Redesigning a minibinder against a DUF192 protein

The starting design is a helical, 63-residue minibinder that rests two helices and their connecting loop against a DUF192 domain-containing protein from Spirochaetota. Every structure here is computed and every verdict on binding is drawn from those models, with nothing measured.

Target sequence, possibly one domain of the protein: MDKPNPTLPTLTLTSGSVKVEVEVADEELERNRGLMFRKTLEDGKGMLFVFDKDERVAFWMKNTSLPLSIAYLGADGTIYQILDLVPFSEEARPSERSVRYALEVPQGWFCRVGLGVGSKFEMPLKR

Starting binder: DELRRARRAFLLAMWQAVQAGAPLVGSKLHFESLGFTPEERARYRRLMEKYKDRAEFEAAIER

Folding the sequences together gives this model.
């Protein structure tokens, strides 16, 4: 069965004056499915992947038609790494270091809003 | 066929993740959904640790 995640609970992440509304994927099945099979994702929206601990992870774009960028975040919300992802690519795109979160957004969004490596999101989640 | 291609693509993505020390998100569920036997899973995991060169890994999984 190849269906998207249902709409997951959302929250708003903030970095300075920048806001993004994210669906939160904090269970294994939710993280596995991610944004697969989704047809649209607006600027200002995204998906936040929450891991149980700081760990190295890799993402791929299997079954994912949306052009996305991914940011790998530390537990304090600092962006360590940003990658542009190729739709449908099955190449693994690993984090360069242990991370607590990953944030997928429309491709290029970080640049369009002035965020980059070293920028920091306020993380309302306690893990 | 389509299943064989899907299995091969997954094995290559897994190999890349293993070389990076960065587990691929969802890999356990993909092993299950793509129909790998426990013996195949064990064999391919050993090959991923054994071969550090992509071409050698690709050749090994084609046997």
């Amino acid at each position: 069965m190849d269906k998207p995640n249902p709409t997951l609970p959302t929250l708003t992440l903030t970095s300075g004056s920048v806001k993004v509304e994210v669906e939160v994927a904090d269970e294994e099945l939710e993280r596995n499915r991610g944004l697969m099979f989704r047809k649209t994702l607006e600027d200002g929206k995204g998906m936040l992947f929450v891991f149980d601990k700081d760990e190295r992870v890799a993402f791929w774009m299997k079954n994912t038609s949306l052009p996305l960028s991914i940011a790998y975040l530390g537990a304090d919300g600092t962006i360590y790494q940003i990658l542009d992802l190729v739709p449908f690519s099955e190449e693994a795109r690993p984090s360069e270091r242990s991370v607590r979160y990953a944030l997928e957004v429309p491709q290029g969004w970080f640049c369009r809003v002035g965020l980059g490596v070293g920028s920091k999101f306020e993380m309302p989640l306690k893990r | 066929d389509e299943l064989r291609r899907a299995r091969r693509a997954f094995l290559l993505a897994m190999w890349q993740a293993v070389q990076a020390g960065a587990p691929l998100v969802g890999s356990k569920l993909h092993f299950e959904s793509l129909g790998f036997t426990p013996e195949e899973r064990a064999r391919y995991r050993r090959l991923m640790e054994k071969y550090k060169d992509r071409a050698e890994f690709e050749a090994a999984i084609e046997r």

On the binder's first helix, Phe10 and Ala13 lie against target Trp60, while Ala9 and Gln16 meet target Glu90 and Glu91. The binder loop pairs its backbone with target Ala58 and sets Val25 against target Arg31, Phe51 and Phe59. From the second helix, binder Leu29 and His30 reach target Asn32. Both chains have a Leu29, and the two touch. Each step below is made on, and compared with, the best design so far, called the template.

1. In the binder loop, Ala22 to Tyr is paired with Gly26 to Met. Ala22 sits against target Arg56, Val57 and Pro94, and Gly26 grazes target Asn32. The pair is predicted to impair binding. No reliable bound arrangement emerges, so crowding by either larger side chain is only a plausible guess.

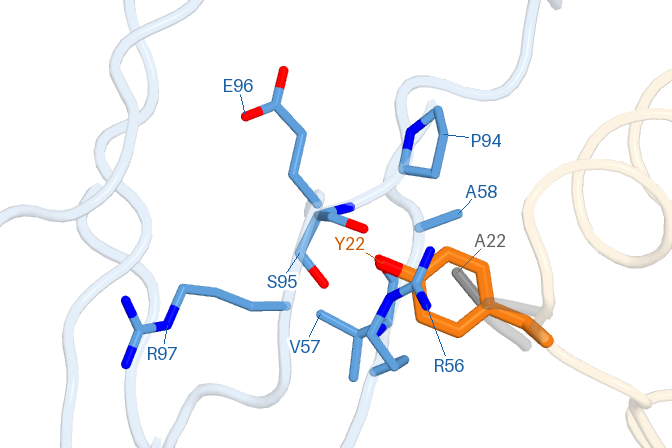
Ala22 to Tyr, overlaid on the earlier design's pose near target Arg56, Val57 and Pro94, with the old side chain gray, the new one orange and target residues blue. Dashes in these pictures mark polar contacts in a single prediction; the text follows the consensus of the predictions, so the two can differ.

2. Binder Gln16 to Glu comes with Val25 to Ile. Gln16 hydrogen-bonds to target Glu91 and the Ala92 backbone, while Val25 contacts target Arg31, Phe51 and Phe59 and bonds to the Ala58 backbone. This step is predicted to be damaging, and the binder cannot be placed with confidence. Repulsion from Glu91 or a poor fit for isoleucine could each be responsible.

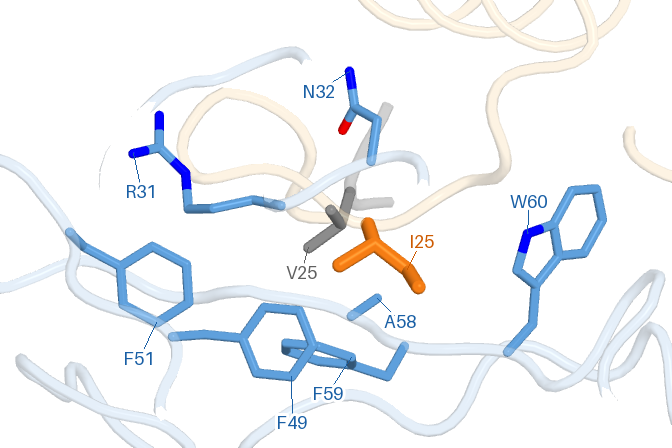
Val25 to Ile beside target Arg31, Phe51, Ala58 and Phe59.

3. Gly26 to Asn, alone, adds a side chain where the binder loop skims target Asn32. It is predicted to impair binding, leaving the position of the binder uncertain. The loop may need backbone angles that glycine adopts easily, or there may be too little room.

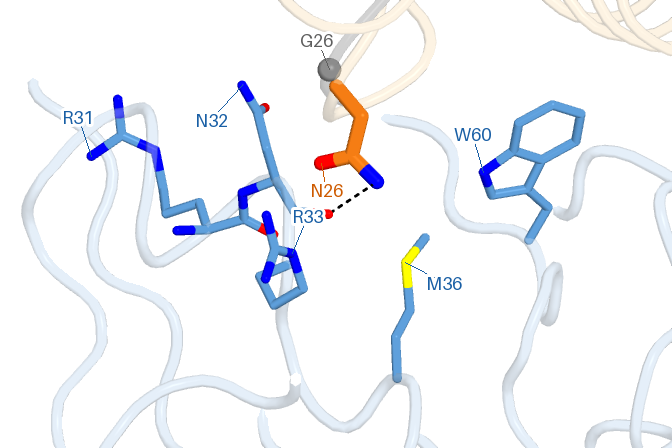
Gly26 to Asn near target Arg31, Asn32 and Met36.

4. Phe10 to Leu replaces the binder's aromatic ring against target Trp60. The substitution is predicted to improve binding greatly, and this design becomes the template. Leu10 touches the same tryptophan, so the contacts alone do not explain the gain. A smaller hydrophobic side chain may let the helix settle better against the indole.

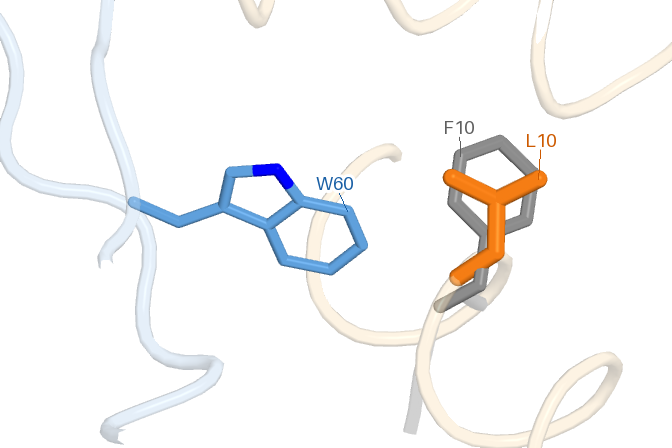
Phe10 to Leu next to target Trp60.

5. Next come binder Ala9 to Val and Leu29 to Glu. Ala9 touches target Glu90, and the leucine now lies against target Glu28, Leu29 and Asn32. Together they are predicted to be damaging. Val9 keeps its contact, and Glu29 hydrogen-bonds to target Asn32 and forms a salt bridge with target Arg33. Asn32 also trades its bond to binder His30 for one to the Gly26 backbone. The new polar contacts may not repay the lost hydrophobic packing, though valine could contribute.

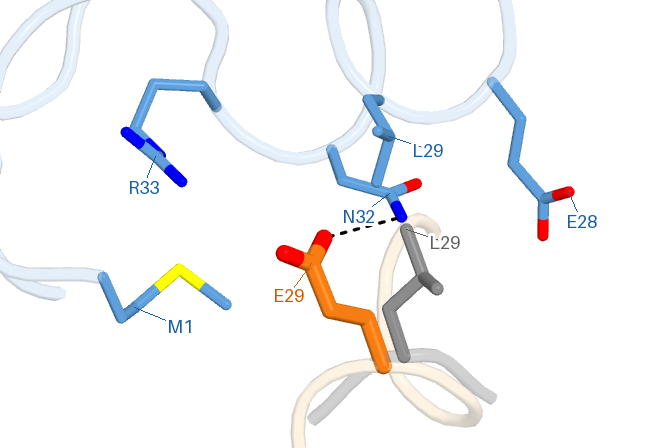
Binder Leu29 to Glu among target Glu28, Leu29, Asn32 and Arg33.

6. Binder Leu29 to Gly removes the side chain covering target Glu28, Leu29 and Asn32. This is predicted to impair binding. Glycine only brushes Asn32, although binder Gln16 and Arg54 regain polar contacts with target Glu91. Lost packing is the likely cost, perhaps compounded by glycine's tendency to loosen helices.

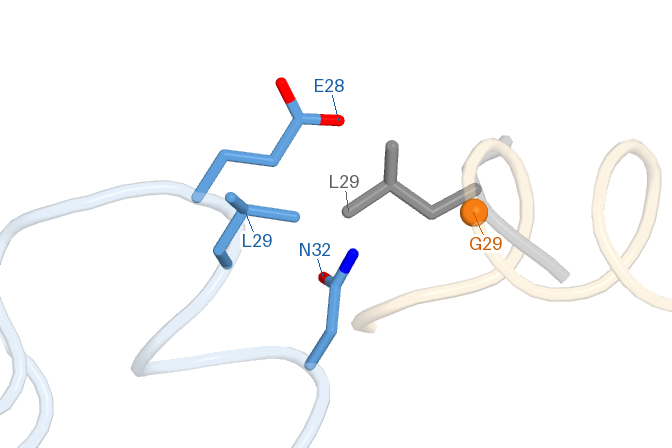
Binder Leu29 to Gly opposite target Glu28, Leu29 and Asn32.

7. Two binder leucines change: Leu10 to Val at target Trp60, and Leu29 to Met at target Glu28, Leu29 and Asn32. The combination is predicted to be severely damaging. Val10 hardly reaches Trp60, Met29 retains only Asn32, and binder His30 loses its hydrogen bond there as Gly26 gains one. Packing thins at both sites, so either could account for the loss.

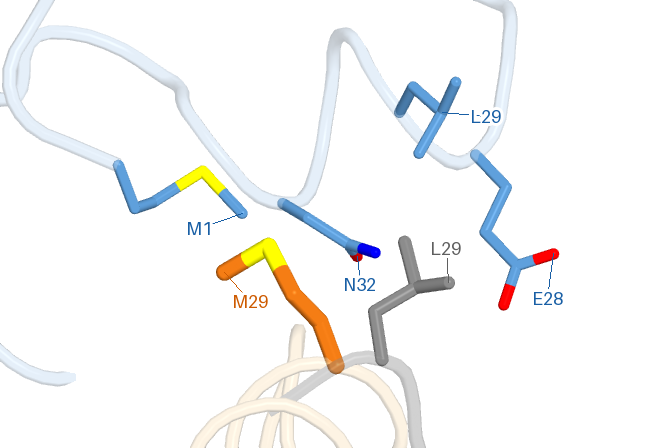
Binder Leu29 to Met with target Met1, Glu28, Leu29 and Asn32.

8. Binder Ala9 to Met, against target Glu90, accompanies Leu29 to Asn, against target Glu28, Leu29 and Asn32. These are predicted to impair binding sharply. Met9 still meets Glu90, but Asn29 keeps only a glancing contact with Asn32. That fits a need for hydrophobic bulk at binder position 29, although the methionine's effect is not isolated.

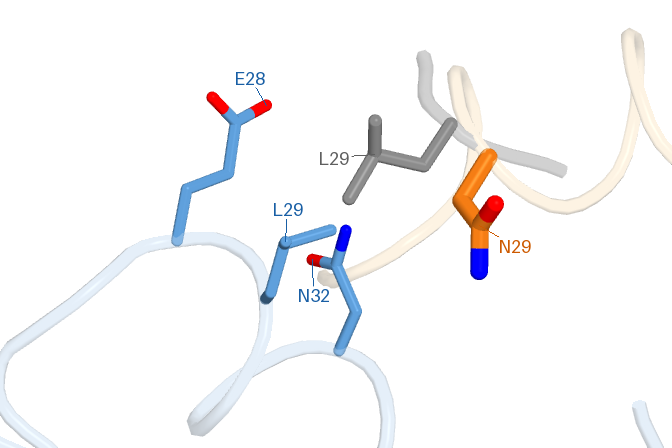
Binder Leu29 to Asn facing target Glu28, Leu29 and Asn32.

9. Leu10 to Asp puts a carboxylate where the binder's leucine rests on target Trp60. It is predicted to be highly damaging, and no dependable complex is modelled. Aspartate is short, costly to bury and unfavorable within helices, which probably makes it a poor partner for the ring.

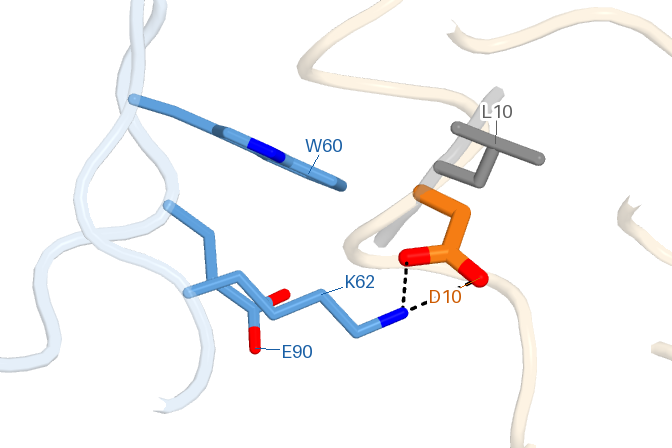
Leu10 to Asp near target Trp60, Lys62 and Glu90.

10. Binder Gly26 to Asn returns on the Leu10 template, where the glycine still lightly touches target Asn32. Here it is predicted to impair binding heavily, again without a trustworthy placement. The change on the first helix apparently does not relieve the constraint on this loop.

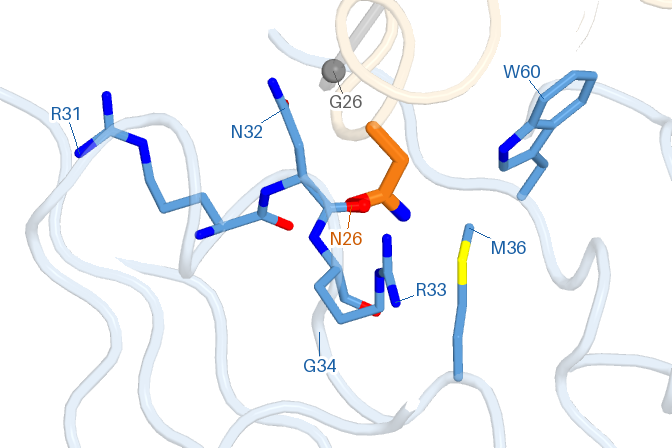
Gly26 to Asn alongside target Asn32, Arg33, Gly34 and Met36.

11. Binder Ala6 to Glu is combined with Leu29 to Ile. Ala6 scarcely reaches target Lys62, while the leucine covers target Glu28, Leu29 and Asn32. The step is predicted to be advantageous, and both substitutions enter the template. Glu6 forms a salt bridge with Lys62, and Ile29 preserves the leucine's contacts. The new charge pair looks the likelier cause, but this step cannot separate them.

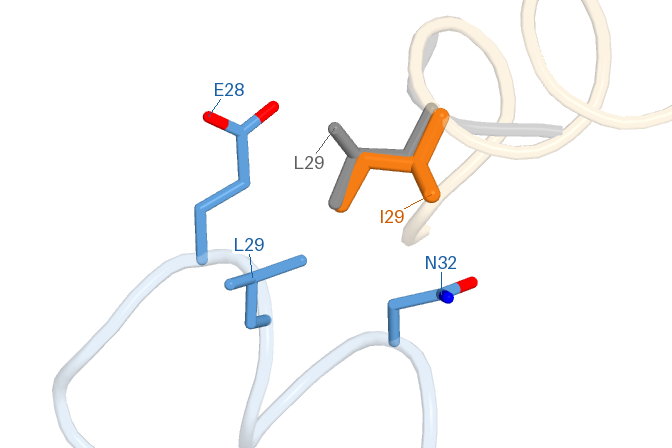
Binder Leu29 to Ile beside target Glu28, Leu29 and Asn32.

12. Pro23 to Glu alters a binder loop residue whose backbone hydrogen-bonds to that of target Ala58. Predicted to improve binding, it is carried forward. Glu23 keeps that bond and adds another to the backbone of target Arg56, while binder Ala22 loses contact with target Pro94. Proline has no amide hydrogen to donate, so the benefit may come from freeing the backbone more than from adding a charge.

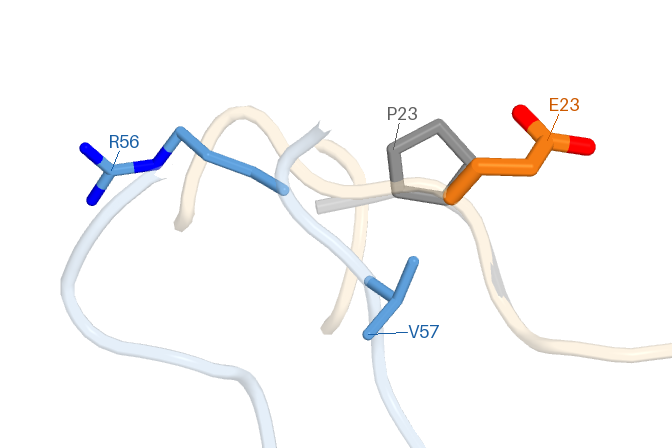
Pro23 to Glu next to target Arg56 and Val57.

13. On the binder's first helix, Ala17 to Gly trims a residue in marginal contact with target Ala58 and Ala92. This is predicted to be tolerated, with little change, and the template keeps alanine. Gly17 still grazes Ala92, which binder Gln16 now leans against. The methyl group seems to contribute little.

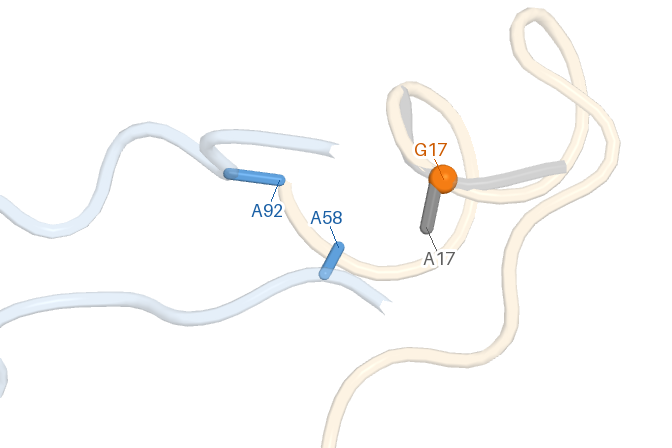
Ala17 to Gly near target Ala58 and Ala92.

14. Binder Ile29 to Leu restores the original residue against target Glu28, Leu29 and Asn32. The reversal is predicted to be essentially neutral, so Ile29 stays. Leucine makes the same contacts, and their apparent equivalence points to Glu6 as the source of the gain in step 11.

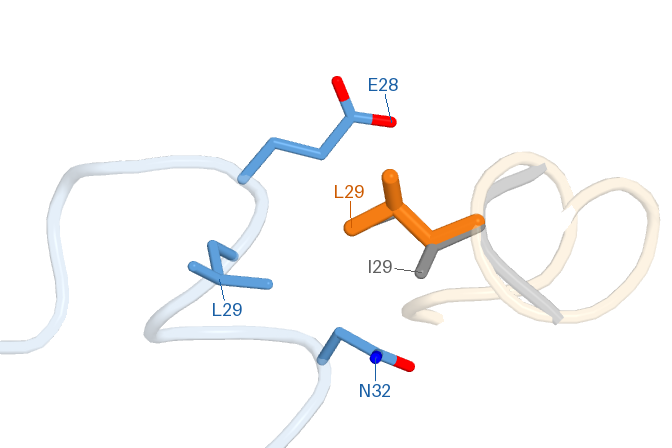
Binder Ile29 to Leu with target Glu28, Leu29 and Asn32.

15. Binder Gln16 to Leu is made with Met48 to Ala. Gln16 hydrogen-bonds to target Glu91 and the Ala92 backbone, whereas Met48, on the third helix, has no consistent target contact. The pair is predicted to be advantageous and joins the template. Leu16 nestles against target Ala92 and Pro94. Binder Gly26 gains a backbone hydrogen bond to target Asn32, and binder His30 bonds to target Trp60 while giving up packing against Asn32 and Lys62. Covering a nonpolar patch may be worth more than the glutamine's bonds, though an indirect effect of Ala48 remains possible.

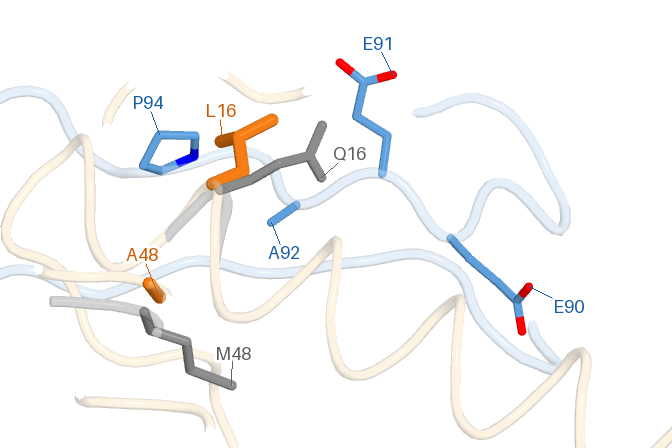
Gln16 to Leu and Met48 to Ala, with target Glu90, Glu91, Ala92 and Pro94.

16. Ala13 to Val joins Gly26 to Asn in the binder. Ala13 lies on target Trp60, and the Gly26 backbone now bonds to target Asn32. This step is predicted to be very damaging, with no convincing bound structure. Asn26 could suffice, given its earlier results, so little can be concluded about valine.

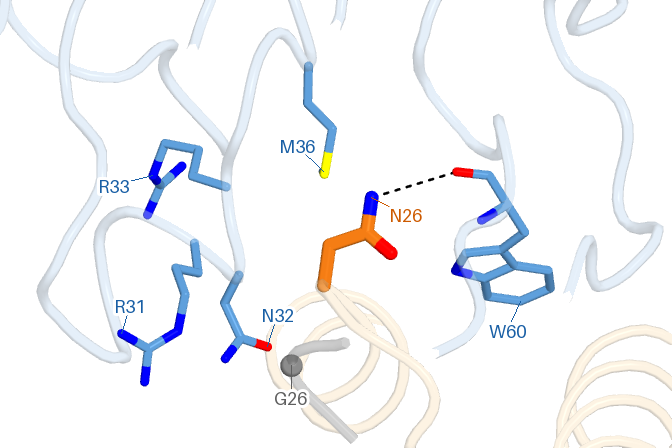
Gly26 to Asn amid target Arg31, Asn32, Met36 and Trp60.

17. Binder Ala9 to Tyr and Ala22 to Lys enlarge one residue touching target Glu90 and another touching target Arg56 and Val57. They are predicted to impair binding strongly, and the docking is unreliable. Tyrosine might crowd the helix contact, or lysine might be too large or repelled by Arg56.

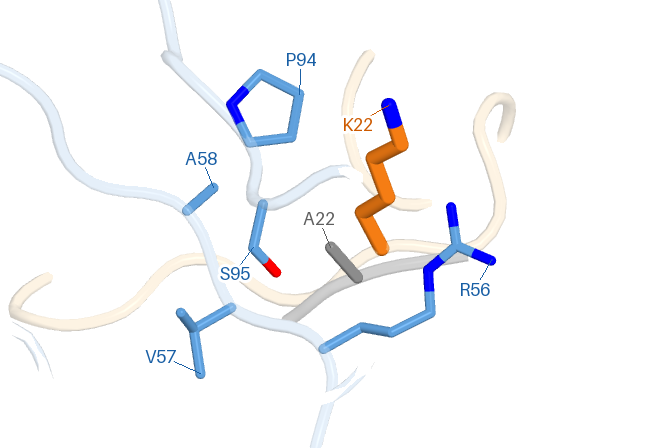
Ala22 to Lys near target Arg56, Val57 and Pro94.

The best design is the template from step 15, predicted to bind far better than the start and modelled with a confident interface. It carries Ala6 to Glu, Phe10 to Leu, Gln16 to Leu, Pro23 to Glu, Leu29 to Ile and Met48 to Ala.

Final binder: DELRRERRALLLAMWLAVQAGAELVGSKIHFESLGFTPEERARYRRLAEKYKDRAEFEAAIER

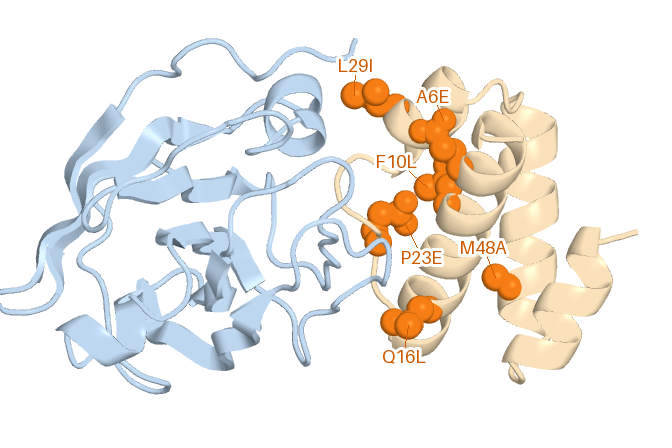
The whole final complex, with the target pale blue, the binder pale orange and side chains that differ from the start as orange spheres.

The predictions favor a binder that surrounds target Trp60 with Leu10, Ala13, Leu24 and His30. Position 10 gives the clearest lesson, since leucine far outperforms both phenylalanine and aspartate. Along the same helix, the favored design has an acidic residue at 6 for target Lys62 and a leucine at 16 for target Ala92 and Pro94, although that leucine was only tried together with Ala48. Binder Arg5 forms a salt bridge with target Glu90 but also sits near the like charge of Lys62.

In the binder loop, the models favor backbone pairing with target Arg56 and Ala58, helped by replacing proline at 23, with Val25 kept against target Arg31, Phe51 and Phe59 and glycine kept at 26. Binder position 29 does best with leucine or isoleucine against the target helix.

The predictions argue against putting a side chain at binder position 26, shortening Leu10, or making position 29 small or polar, even where a salt bridge results. Enlarging the binder's alanines at 9, 13 and 22 also calls for caution, though those changes only appeared alongside other substitutions.